Researcher: The binder covers a mostly helical surface, with a neighbouring strand and loop, on a Streptococcus RusA family crossover junction endodeoxyribonuclease.

Target: MKLTLNIEPKPQSRPRLAVVRGRASAYEKNDMRLWRRQCALLVRNQWKGKKHDAALKVKATFYIKPTKQLLNTKYKRPMLEAETIPVATLPDTDNYIKSLFDSISDAGCVWTDDGRVSEIWAKKVYSLNPRIEVEIEELHE

Starting minibinder: EEFRFTSSSDFFNFIGYDFEAVAEEDDSLYFRARDANGKDVVYRLFTRKNPDGSASLYASKSRRRQ

The two are predicted to dock like this:
């Protein structure tokens, strides 16, 4: 089953040292927790399949907002529109996988536990339409 | 008044950064925040279906008090 999650991808954040700026510290903690709940709401409201308890394969594409430099590079615009330009910078793809999987688990309707995921295929690419596309399928009949 | 968003920054600009989750329903999340006068305001976070069959995130002020 394939889901389109209309939310900007957000990588799992590391602890921040913004405690001396208390308001900034509160923002970062709330931002990550809020993003997970937003993503989980999108998953829950679109998921029409059964709750999986078997081994799973996941394919995820993270569509990342372009940099200003890329937006201003005219000869790359067709590739940007085709969503074929790989993102080869931080944040790491595994941090995007982590936040996505946590959100799917929080939705409560997709799988018993993310430990059921035996195969993961993921990529991050630039897009003028930031979002997450995820496919979830059972590995065996 | 409903506010459609795809980024956390846009959502924070809408409700502010000092907020607390207060309730969850099947199709909605509720957050308490403070307005410019320091008064408690509850926001409802929900989804609506797009013409292409996908869904998008929306927020609006709610009459809910907790």
């Amino acid at each position: 089953m394939k889901l389109t999650l209309n939310i900007e991808p957000k990588p799992q954040s590391r602890p921040r040292l913004a405690v001396v700026r208390g308001r900034a510290s509160a923002y970062e903690k709330n931002d990550m927790r809020l993003w997970r709940r937003q993503c989980a709401l999108l998953v829950r409201n679109q998921w029409k399949g059964k709750k999986h308890d078997a081994a799973l394969k996941v394919k995820a594409t993270f569509y990342i907002k372009p940099t200003k430099q890329l937006l201003n590079t005219k000869y790359k615009r067709p590739m940007l529109e085709a969503e074929t330009i790989p993102v080869a910078t931080l944040p790491d793809t595994d941090n995007y996988i982590k936040s996505l999987f946590d959100s799917i688990s929080d939705a409560g309707c997709v799988w018993t536990d993310d430990g059921r995921v035996s195969e993961i295929w993921a990529k991050k690419v630039y897009s003028l339409n930031p979002r997450i596309e995820v496919e979830i399928e059972e590995l065996h009949e | 008044e409903e506010f459609r968003f795809t980024s956390s920054s846009d959502f924070f600009n809408f409700i502010g950064y000092d907020f607390e989750a207060v309730a969850e329903e099947d199709d909605s999340l509720y957050f308490r925040a403070r307005d410019a006068n320091g008064k408690d305001v509850v926001y409802r976070l929900f989804t609506r279906k797009n013409p292409d069959g996908s869904a998008s995130l929306y927020a609006s002020k709610s009459r809910r008090r907790q």

Modeller: The binder's F11, F12, F19 and F31 gather around target L34, while its T47 and L57 lie against target L42. Every structure here is predicted, and every verdict on binding is computed from those structures rather than measured.

Researcher: Could changing the binder's F to R at position 5, L to Y at position 29 and F to I at position 46 weaken the interaction?

Modeller: Yes, the prediction is far weaker binding. Originally, binder F5 rests on target Q38, L29 meets target R37 and F46 grazes target L41. The variant cannot be placed reliably, so no single substitution takes the blame. The starting design remains our reference, the best so far.

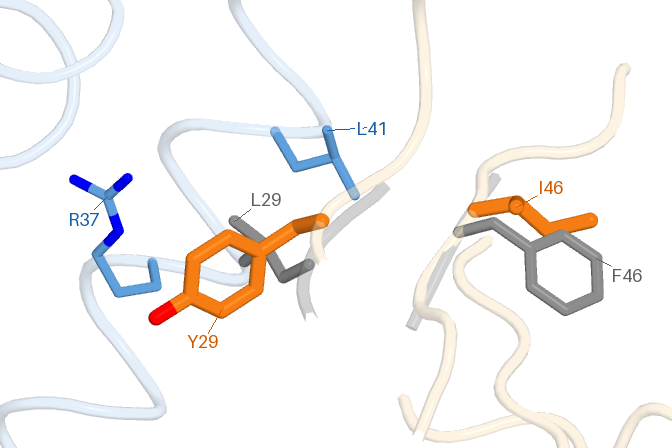
L to Y at position 29 and F to I at position 46 near target R37 and L41, with old side chains gray, new ones orange and target residues blue. Dashes in these pictures mark polar contacts in a single prediction; the description keeps to bonds found in a majority of the models.

Researcher: Do F to K at position 11, E to I at position 24 and S to L at position 28 push affinity up or down?

Modeller: Far down, by prediction, with no dependable pose. Binder F11 covers target L34 in the reference, E24 pairs with target R37 and S28 skims target L41. Putting charge into a hydrophobic cluster or removing a salt bridge could each hurt.

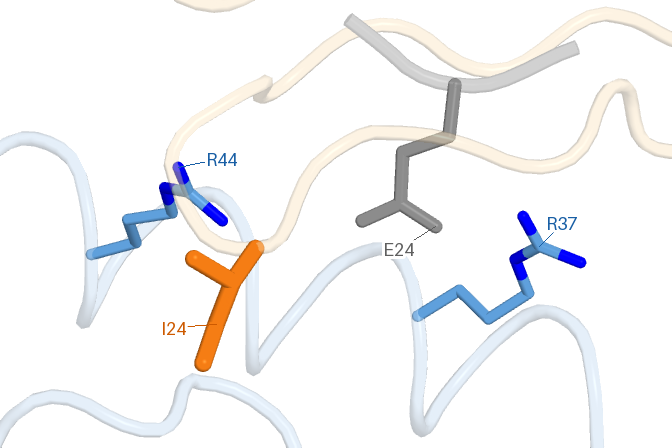
E to I at position 24, overlaid on the earlier pose, near target R37 and R44.

Researcher: Does D to I at position 26 leave the target more firmly bound?

Modeller: No, about as firmly in the model. Glancing contacts with target L41, R44 and N45 give way to a backbone hydrogen bond to R44, without evident benefit. The reference stands.

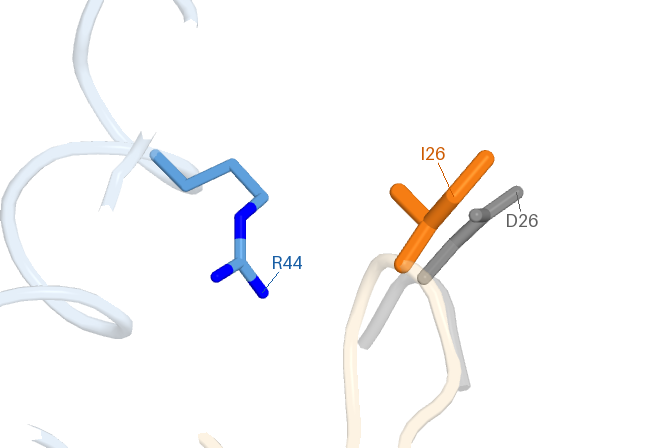
D to I at position 26 beside target R44.

Researcher: How do F to Y at position 19, D to P at position 26 and R to K at position 48 affect binding strength?

Modeller: Predicted strength increases, making this the reference. Binder Y19 only brushes target N30 and L34, P26 hydrogen-bonds through its backbone to target R44, and position 48 has no lasting contact either way. Proline may stiffen the loop, but this trial cannot apportion credit.

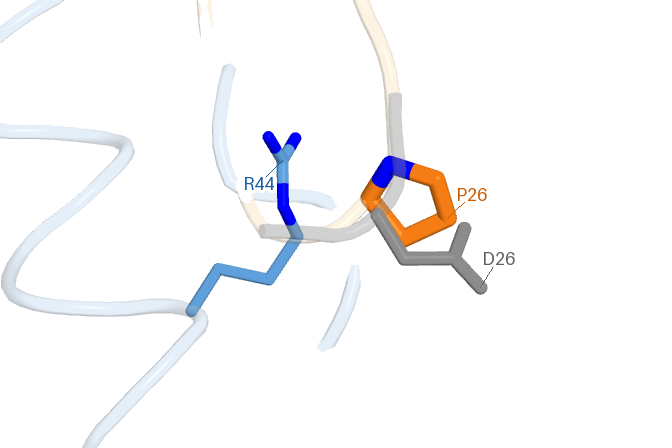
D to P at position 26 beside target R44.

Researcher: Tighter or looser after F to M at position 12?

Modeller: Much tighter, as computed, and the substitution is carried forward. Both side chains sit against target D31 and L34, so their partners don't explain the gain. Flexible methionine may fit between the helices better than a rigid ring. Binder T6 also regains contact with target N6.

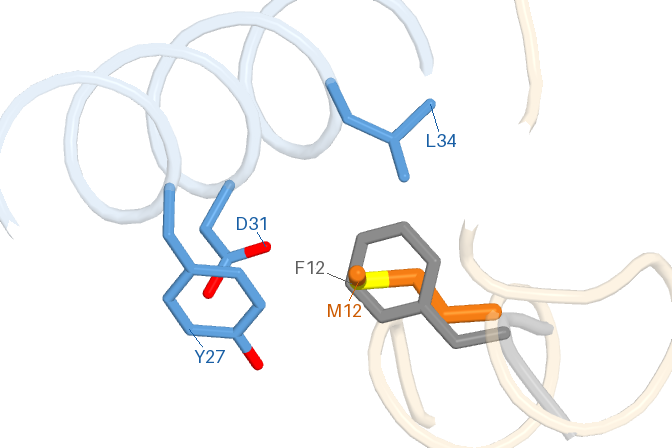
F to M at position 12 near target Y27, D31 and L34.

Researcher: Should I expect a boost from F to N at position 31, F to V at position 46 and L to V at position 57?

Modeller: No, expect a steep decline, with no trustworthy pose. On the reference's strands, F31 meets target L34, F46 grazes target L41 and L57 reaches target I7 and L42. Smaller or polar replacements may undermine both that packing and the binder's fold.

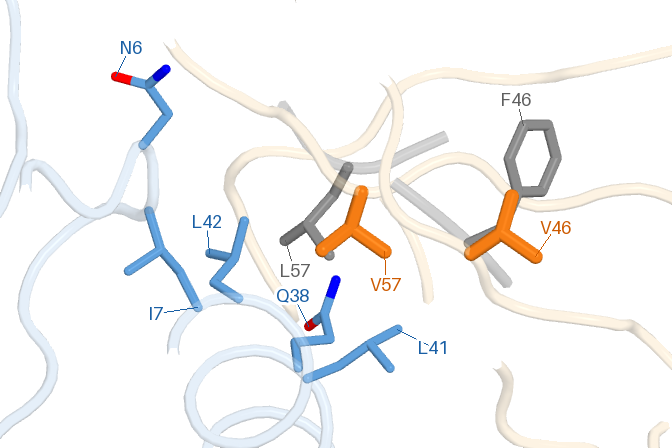
L to V at position 57 and F to V at position 46 near target I7, L41 and L42.

Researcher: Could K to T at position 49 weaken the interaction?

Modeller: Unlikely; predicted binding stays similar. Unlike lysine, threonine hydrogen-bonds to target N45. Elsewhere, binder A55 trades a backbone bond to target Q46 for one to target T4. Further polar contacts appear without net benefit, and the reference stays.

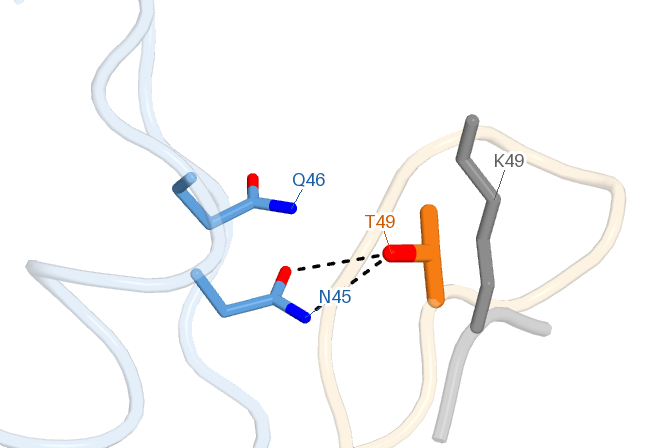
K to T at position 49 near target N45 and Q46.

Researcher: Does affinity go up or down with S to T at position 8, Y to F at position 19 and A to S at position 55?

Modeller: Neither, the predictions suggest. Binder T8 keeps serine's hydrogen bond to target Q38 and adds packing against target L34 and W35. Positions 19 and 55 keep their partners. Nothing is carried forward.

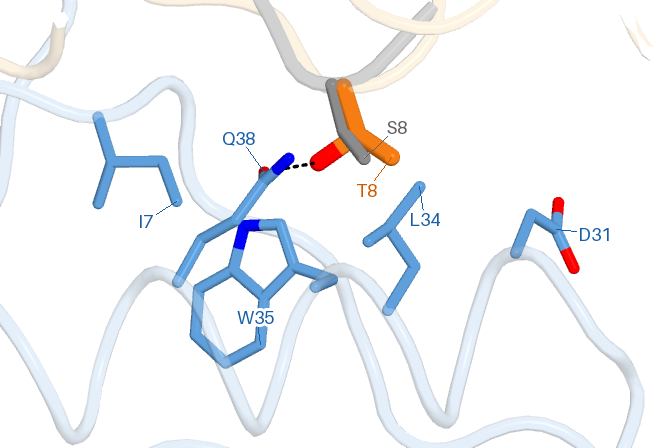
S to T at position 8 near target L34, W35 and Q38.

Researcher: Is the target held more firmly with Y to K at position 19, E to D at position 25 and F to M at position 46?

Modeller: No, less firmly in the model. Binder K19 only skims target L34, and F11 loses that contact, suggesting that lysine unsettles the hydrophobic cluster. D25 gives up a faint contact with target R44, while M46 still grazes target L41.

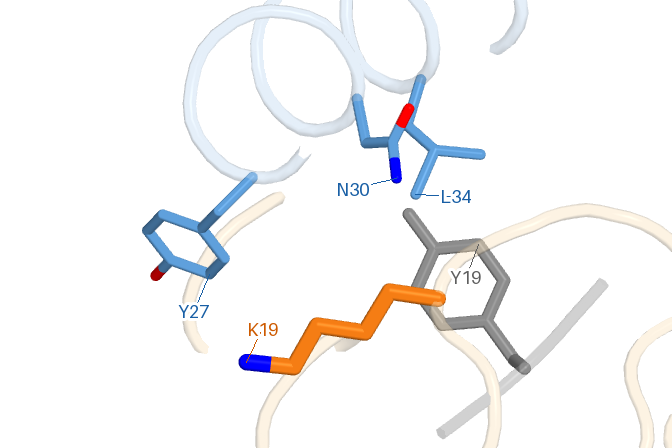
Y to K at position 19 near target Y27, N30 and L34.

Researcher: What does Y to W at position 43 do to binding strength?

Modeller: Predicted strength is essentially unaffected, so tyrosine stays. Neither ring at this strand position steadily touches the target, and contacts elsewhere are both gained and lost.

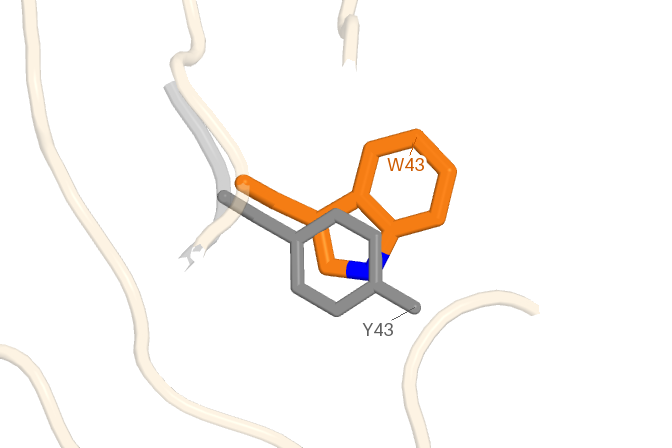
Y to W at position 43, with no target residue close enough to draw.

Researcher: Tighter or looser after E to D at position 24, A to M at position 55 and L to T at position 57?

Modeller: Far looser, by prediction, and the placement is uncertain. In the reference, E24 pairs with target R44, A55 bonds through its backbone to target N6 and Q46, and L57 meets target I7 and L42. Small, polar threonine may suit those greasy neighbours poorly, though its effect isn't isolated.

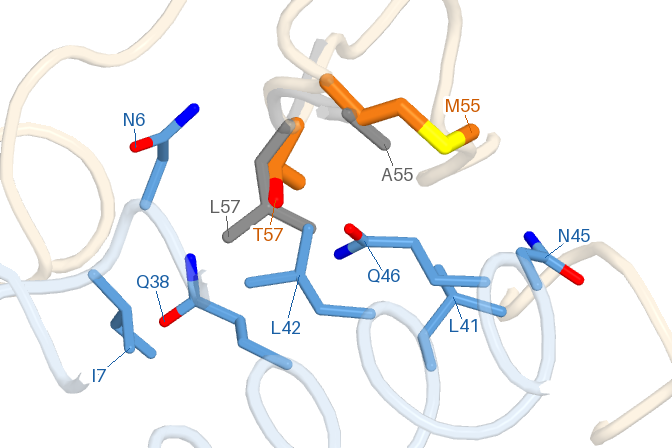
A to M at position 55 and L to T at position 57 near target N6, I7, L42 and Q46.

Researcher: Should T to R at position 6, D to Q at position 27 and S to Q at position 54 boost binding?

Modeller: No, expect a large decline. Binder R6 keeps the backbone bond to target E8 but leaves target N6, reaching N129 and P130. Binder Q27 settles against target N45, and Q54 retains serine's contacts. These changes don't readily explain the loss.

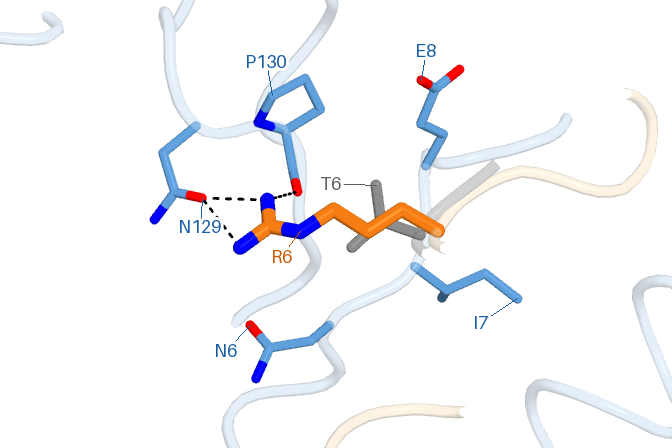
T to R at position 6 near target N6, E8, N129 and P130.

Researcher: Could R to K at position 4 weaken the interaction?

Modeller: Unlikely; it is expected to stay similar. The loop keeps its positive charge, and neither residue steadily engages the target. The reference is unchanged.

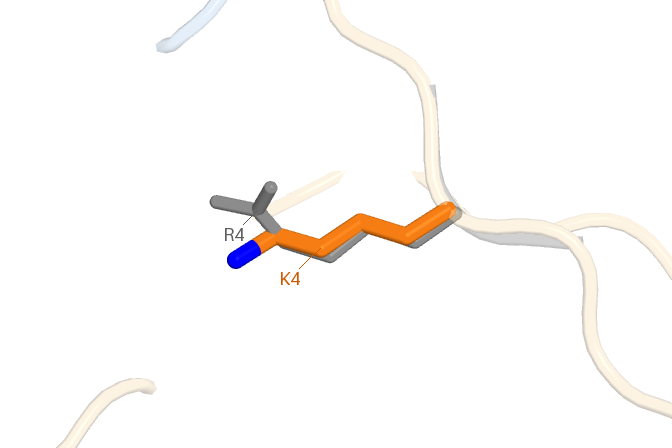
R to K at position 4, with no target residue within drawing range.

Researcher: Up or down for affinity with T to N at position 6, Y to F at position 19 and A to I at position 21?

Modeller: Down, as modelled. Binder position 6 keeps its backbone bond to target E8 but stops packing against target N6. F19 merely brushes target L34, and position 21 still skims target R37. Phenylalanine at 19 is tolerated in an earlier trial, which points tentatively to the other substitutions.

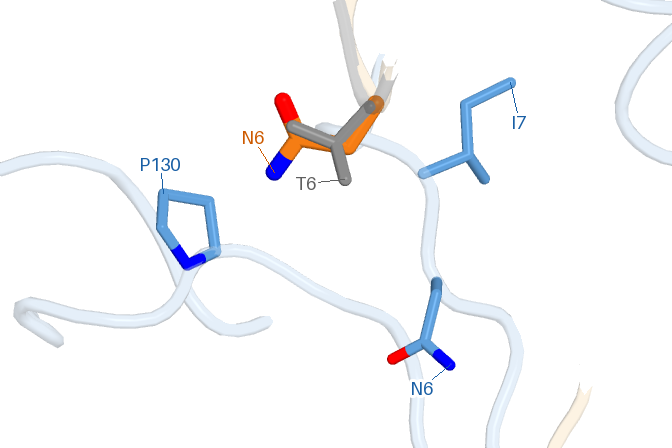
T to N at position 6 near target N6, I7 and P130.

Researcher: Is the grip firmer with Y to W at position 17, Y to R at position 19 and L to M at position 57?

Modeller: No, the predicted grip is far weaker. Binder W17 gains packing against target Y27 and D31, but R19 hardly reaches target L34, and M57 exchanges target I7 for Q38 and L41 while keeping L42. As with lysine, positive charge at 19 may be unwelcome.

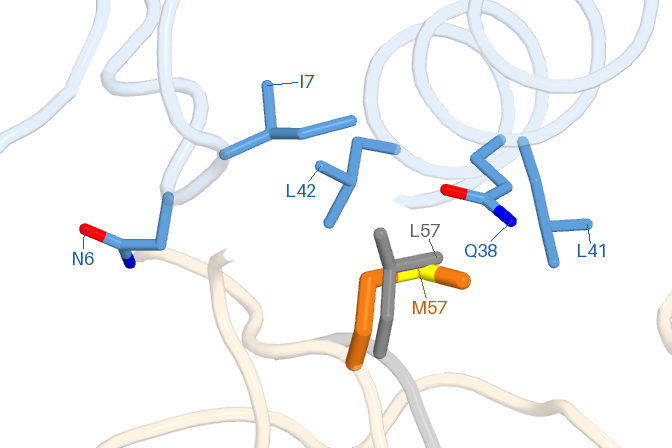
L to M at position 57 near target I7, Q38, L41 and L42.

Researcher: What is the impact of F to V at position 5, V to L at position 22 and A to L at position 55?

Modeller: Computed binding strength increases, giving a new reference. Binder V5 only grazes target N6 and Q38, and position 22 still lacks a steady contact. L55 loses the backbone bond to target Q46 but lies against both N45 and Q46. Binder S8 shifts from target Q38 to D31, L34 and W35, while L57 leaves target I7. Leucine's added bulk at 55 may help, but the substitutions come together.

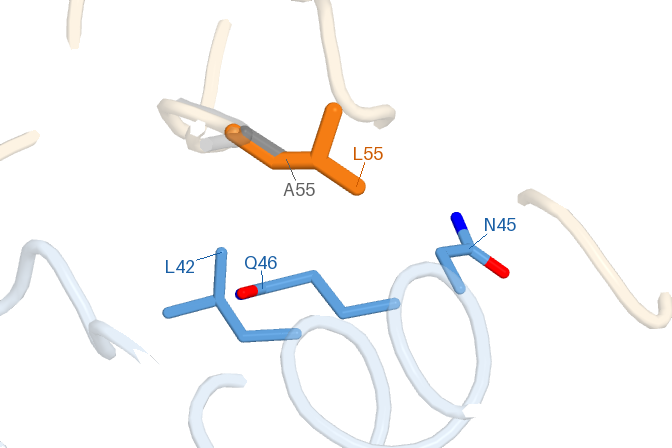
A to L at position 55 near target L42, N45 and Q46.

Researcher: Which design is best overall?

Modeller: That one, predicted to bind far better than the start. It carries V5, M12, Y19, L22, P26, K48 and L55.

Final design: EEFRVTSSSDFMNFIGYDYEALAEEPDSLYFRARDANGKDVVYRLFTKKNPDGSLSLYASKSRRRQ

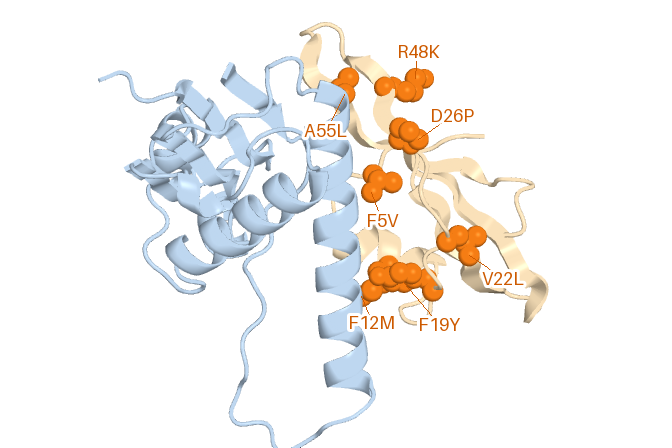
The final complex, with the target pale blue, the binder pale orange and side chains that differ from the start as orange spheres.

Researcher: What does this target want from a binder?

Modeller: The predictions favor hydrophobic cover for target L34 from binder F11, M12, Y19 and F31, with methionine at 12 the only improvement isolated. Along the same target helix, they favor leucines at binder positions 29, 45, 55 and 57, with T47 hydrogen-bonding to target N45.

At the edges they favor polar contacts: binder T6 and S7 with target E8, S54 and the L55 backbone with target N6, S8 and S9 with target D31, and acidic E24 with target R44.

They disfavor combinations that put positive charge at binder positions 11 or 19, or replace its T6 or L57, though these warnings all come from grouped substitutions. Extra hydrogen bonds or salt bridges alone do not ensure stronger predicted binding.